Biochemist: Which surface does this 66-residue minibinder cover? Its target is 2,5-diamino-6-(ribosylamino)-4(3H)-pyrimidinone 5'-phosphate reductase from the TACK group.

Target sequence: MRPYVYLVAAVTIDGRIASKTGYSKLSCPIDLRRLHELRGRVDAVMVGAGTVRVDNPRLTVRYAQGKNPVRVVVDGALSLSPEMRVFDNSAPTILLTTERAPQEKVDVFARKGVRVVQFPGDSVPLREALEMLYKEGVKTVLVEGGGHVNWQILSQCLADELIITVTPYAFGAGTSLLEGQGYADTESAPFKLRLISAEVCECGQEVVLRYKVECKH

Starting binder: RPLTPEELAEGVALMRKLMRQWNRSPYDTDDDPEENRLFDELFRKYGDHFVELYKEWLREEERRRQ

Structural biologist: It covers a hydrophobic helical patch at target P29, I30 and L32, the adjacent R33, and loops bearing K25, R58, R62, Y63 and C203. The structures and outcomes we discuss are all computed, not measured.

Biochemist: Binder S25 grazes target Y23 and K25, while binder E35 forms a salt bridge with that lysine. What happens to binding with S25Y/E35Q?

Structural biologist: It is predicted to stay about level, so the parent, our best design so far, stands. Both new residues hydrogen-bond to target K25, the tyrosine through its backbone. Neutral partners apparently suffice there.

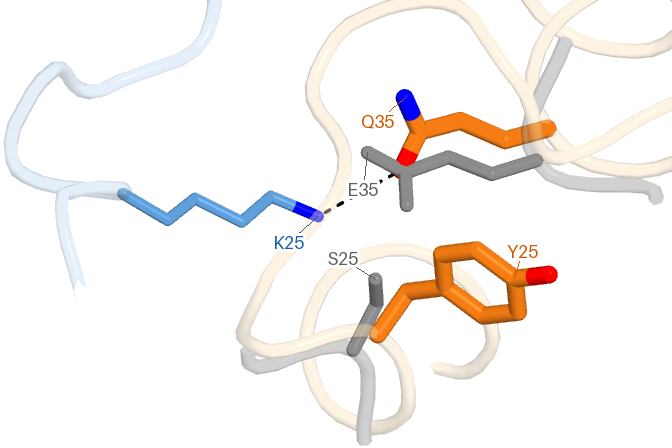
S25Y/E35Q beside target K25, with old side chains gray, new ones orange and target residues blue. Here and below, any dashes link polar atoms that lie close in one sampled model; only those that persist from model to model count as bonds in the text.

Biochemist: Binder T29 hydrogen-bonds to target Y63, D30 contacts target P57 and R58, and L58 rests against target C203. Is T29H/D30A/L58W an upgrade or a downgrade?

Structural biologist: A sideways move in the prediction. Histidine hydrogen-bonds to target D55 and E144, and tryptophan meets target Q205. Alanine gives up the aspartate's contacts and binder D31 loses its salt bridge, so gains and losses may cancel.

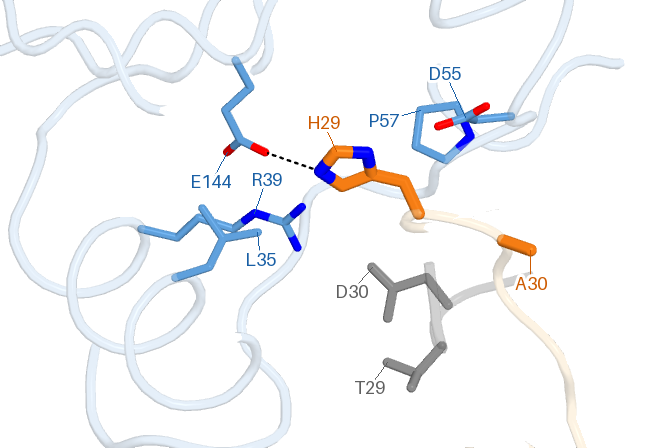
T29H/D30A near target D55, P57 and E144, with the old binder overlaid on the new pose.

Biochemist: Binder F43, in helix 2, lies against target R33, Y63 and A64. Does F43Q cost any binding?

Structural biologist: No, predicted binding holds, and the parent stays. Glutamine only brushes those residues, suggesting that the ring is dispensable.

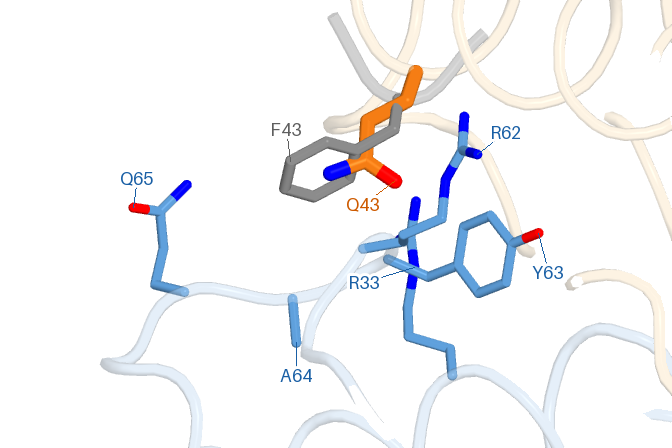
F43Q near target R33, R62, Y63 and A64.

Biochemist: M19R/F43I/K55I replaces that same ring, plus binder M19 on target P29 and binder K55, which pairs with target E202. Does it help or harm?

Structural biologist: It harms predicted binding greatly, and no reliable pose emerges. Putting charge against proline and removing a salt bridge could both hurt, but I can't separate the replacements.

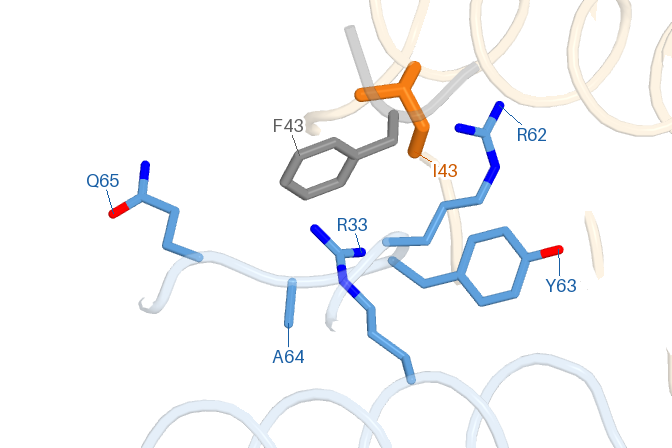
F43I with target R33, Y63 and A64.

Biochemist: What happens with D30W/F43L/Y54I? Besides the binder's loop aspartate and helix 2 ring, it changes Y54 in helix 3, which covers target P29, I30 and C203.

Structural biologist: Binding is expected to deteriorate. The pose is uncertain, so I can only suggest that tryptophan suits the polar site poorly or that isoleucine covers less than tyrosine.

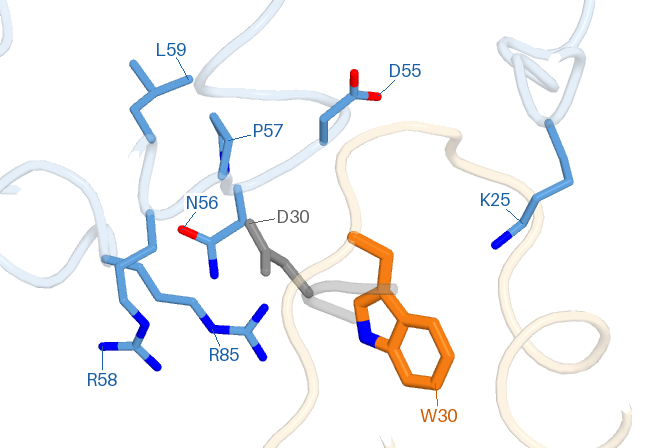
D30W with target D55, P57, R58 and R85.

Biochemist: Binder D48 skims target R33, and V51 nestles against target I30 and E202. Is D48P/V51W an upgrade or a downgrade?

Structural biologist: A predicted downgrade, without dependable contacts to explain it. Proline might distort the turn into helix 3, or tryptophan might crowd the valine's site.

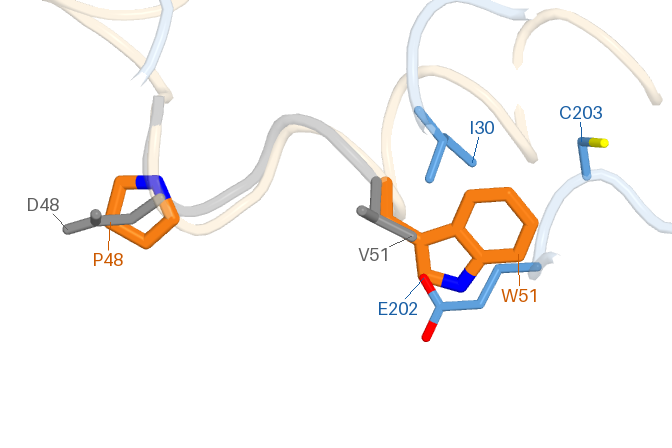
D48P/V51W with target I30, E202 and C203.

Biochemist: Binder Y54 and L58 both touch target C203. Does Y54L/L58V cost anything?

Structural biologist: Yes, predicted binding weakens, and the placement is unclear. Both variants lacking binder Y54 fare worse, hinting that its broad ring matters, though neither isolates it.

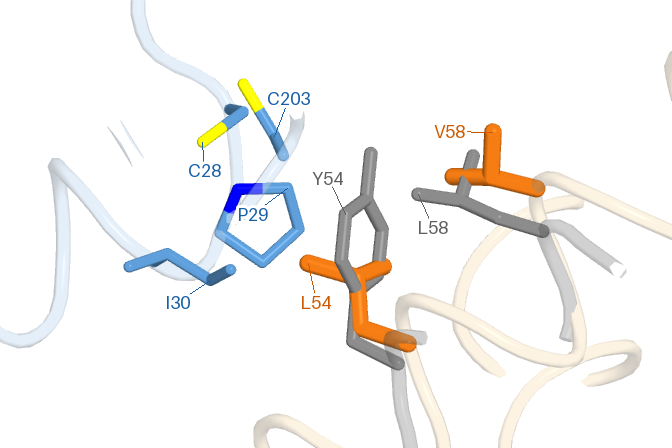
Y54L/L58V with target P29, I30 and C203.

Biochemist: Binder D28, in the loop, hardly reaches target L32. Tell me plainly whether D28W helps or harms.

Structural biologist: It helps in the prediction, and this variant becomes the parent. Tryptophan lies against target S24 and K25 and hydrogen-bonds to that serine, while binder S25 gains a backbone hydrogen bond to the lysine. The large indole probably turns an underused position into an anchor.

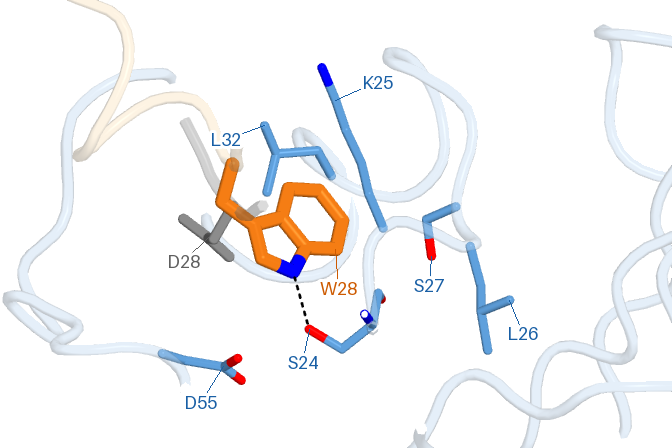
D28W among target S24, K25, S27 and L32.

Biochemist: Binder W22, in helix 1, contacts target K25, C28, P29 and L32. What happens with W22Y/F43Y, which also alters the ring beside target Y63?

Structural biologist: Predicted binding deteriorates sharply, leaving no trustworthy pose. Tyrosine may not span the tryptophan's site, although the added hydroxyl at binder position 43 could contribute.

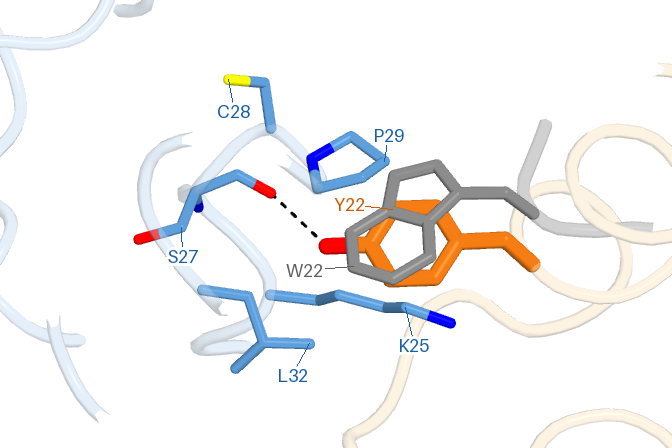
W22Y with target K25, C28, P29 and L32.

Biochemist: Binder W22 and S25 both hold target K25 through their backbones. Is W22E/S25Q an upgrade or a downgrade?

Structural biologist: A large predicted downgrade, with the pose again unresolved. A carboxylate probably suits the hydrophobic patch poorly. Both replacements of binder W22 accompany large losses, though neither comes alone.

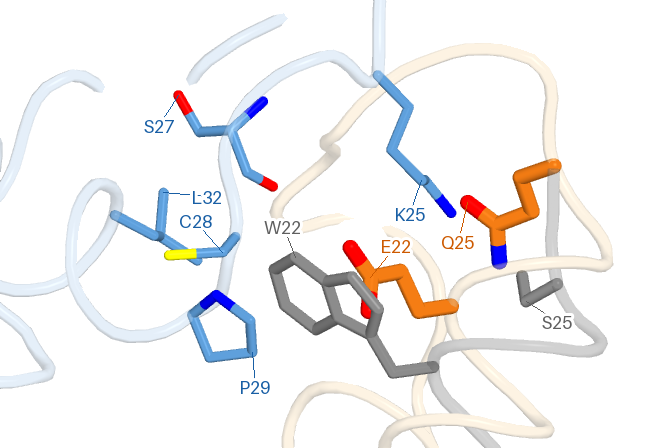
W22E/S25Q with target K25, P29 and L32.

Biochemist: Binder F50 sits on target P29, I30 and R33, and binder F43 still meets target R33, Y63 and A64. Does F43Q/F50W cost anything?

Structural biologist: No, it gains predicted binding, and both replacements carry forward. Glutamine hydrogen-bonds to the backbone of target R62 and leans on Y63. Tryptophan covers target P29 and R33, and binder D48 gains a salt bridge to that arginine. F43Q alone is neutral in the starting design, so the gain may reflect the tryptophan, the combination or the changed parent.

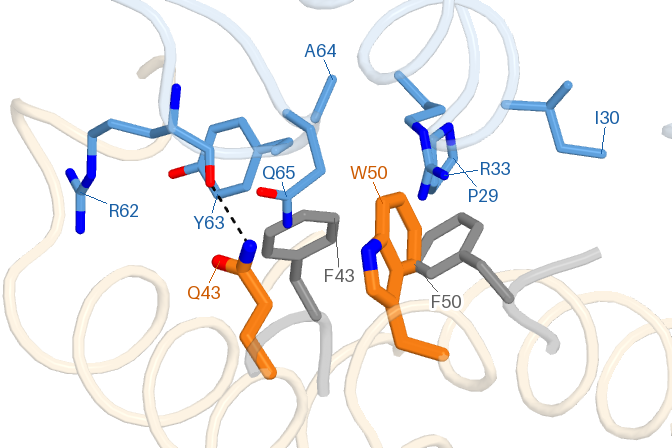
F43Q/F50W near target P29, R33, R62 and Y63.

Biochemist: Binder D31 forms a salt bridge with target R85. Does reversing its charge with D31K help or harm?

Structural biologist: Neither, really, as modelled, so the parent stays. Lysine hydrogen-bonds to the backbone of target V54 and lies against D55. Binder D30 switches its salt bridge from target R62 to R85, which may compensate.

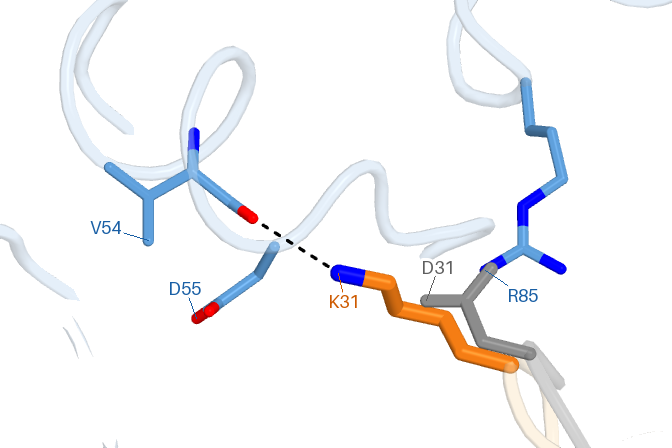
D31K near target V54, D55 and R85.

Biochemist: Binder S25 has its backbone bond to target K25, and L58 contacts target C203. What happens with S25T/L58A?

Structural biologist: Computed binding deteriorates. Threonine still hydrogen-bonds to the lysine, but alanine makes no lasting contact. Binder Y27 and W28 lose hydrogen bonds to target K25 and S24, respectively, so both a disturbed loop and lost packing are plausible causes.

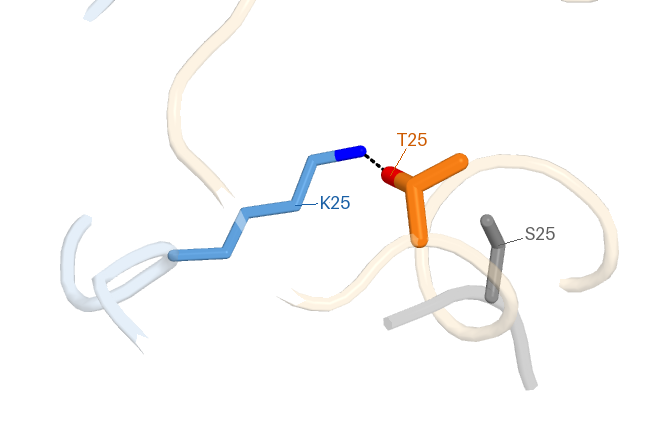
S25T beside target K25.

Biochemist: In this parent, binder D30 forms salt bridges with target R58 and R62, and binder D48 with target R33. Is D30N/D48L an upgrade or a downgrade?

Structural biologist: A downgrade, by prediction. Asparagine merely grazes target D55 and R85, leucine rests on R33, and binder W22, S25 and W28 lose hydrogen bonds. Removing charge partners from these arginines may contribute, although the earlier variant containing D30A holds level with other contacts.

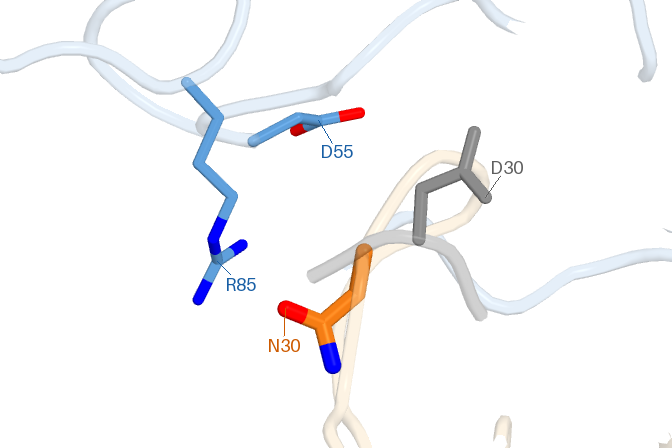
D30N near target D55 and R85, with the old binder overlaid on the new pose.

Biochemist: Binder D31 pairs with target R85, F39 touches target L32 and Y63, and D40 pairs with target R62. Does D31K/F39M/D40M cost anything?

Structural biologist: No, predicted binding improves, making this the parent. Lysine again meets target V54 and D55. Binder M39 keeps the ring's partners, while M40 lies along target R62 and Y63. Since D31K alone is neutral, the methionines probably contribute, perhaps by moulding around the tyrosine. An arginine offers a surface for packing as well as a charge.

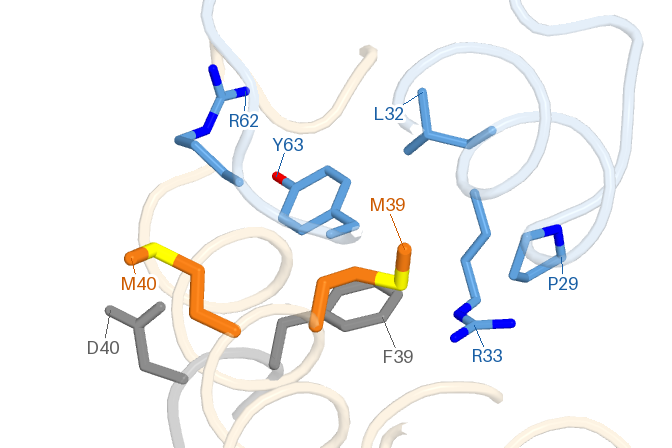
F39M/D40M near target L32, R62 and Y63.

Biochemist: Binder W50 now rests only on target R33, and L58 scarcely reaches target C203. Does W50F/L58Q help or harm?

Structural biologist: It helps predicted binding, and both replacements are kept. The restored phenylalanine covers target P29, I30 and R33, while glutamine hydrogen-bonds to the backbone of C203. Binder L18 and V51 also gain contacts with target P29 and I30, respectively. The smaller ring may seat better here, but the new hydrogen bond could equally explain the gain.

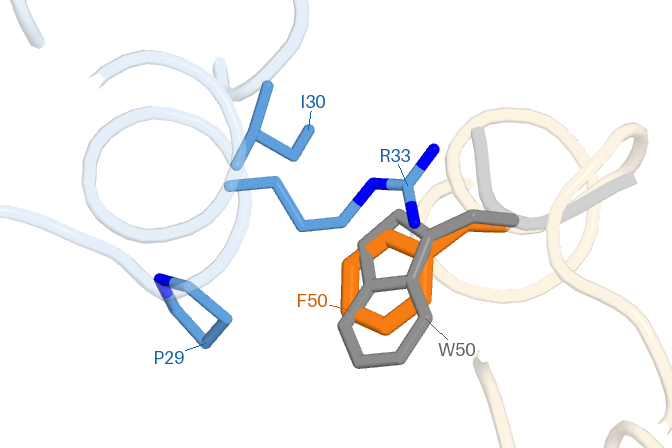
W50F near target P29, I30 and R33.

Biochemist: Binder N36, M40 and Q43 all contact target Y63. The first two also meet target R62, and the glutamine hydrogen-bonds to target R33. What happens with N36Q/M40E/Q43E?

Structural biologist: Binding is predicted to deteriorate greatly. Binder Q36 hydrogen-bonds to target R58, and the glutamates form salt bridges with target R58 and R33. However, binder W28, T29 and D30 each lose a contact. The new pairs may compete with the loop for target R58, or fail to repay the cost of stripping water from their charges.

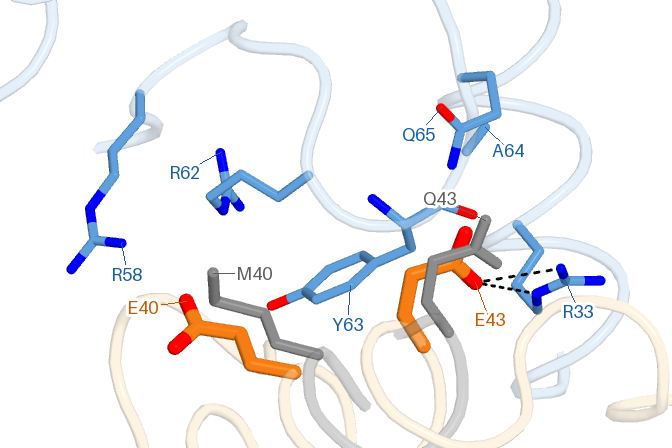
M40E/Q43E near target R33, R58, R62 and Y63.

Biochemist: Which design ranks best overall?

Structural biologist: The one carrying D28W/D31K/F39M/D40M/F43Q/L58Q. Its predicted binding is far better than the start's, and its interface is modelled with confidence.

Final binder: RPLTPEELAEGVALMRKLMRQWNRSPYWTDKDPEENRLMMELQRKYGDHFVELYKEWQREEERRRQ

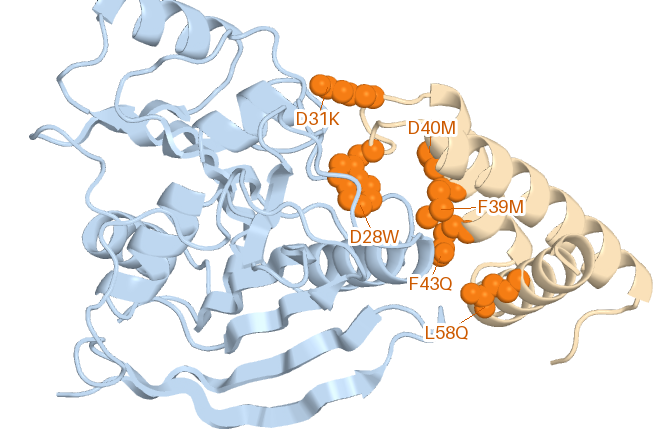
The final complex, with the target pale blue, the binder pale orange and side chains that differ from the start as orange spheres.

Biochemist: What does this target want from a binder?

Structural biologist: The predictions favor hydrophobic cover over target P29, I30 and L32, supplied by binder M19, W22, F50, V51 and Y54. In the binder's loop, they favor tryptophan at 28, the one gain traced to a single replacement, with D30 facing the target's arginines. Position 31 accepts either charge.

Around target R62 and Y63, they favor flexible, uncharged side chains: methionines at binder 39 and 40 and glutamine at 43. Glutamine at binder 58, alongside F50, suits the backbone of target C203.

They disfavor variants that shrink binder W22 or Y54, put charge at 19, combine proline at 48 with bulk at 51, or place glutamates at 40 and 43, though each warning rests on replacements made together.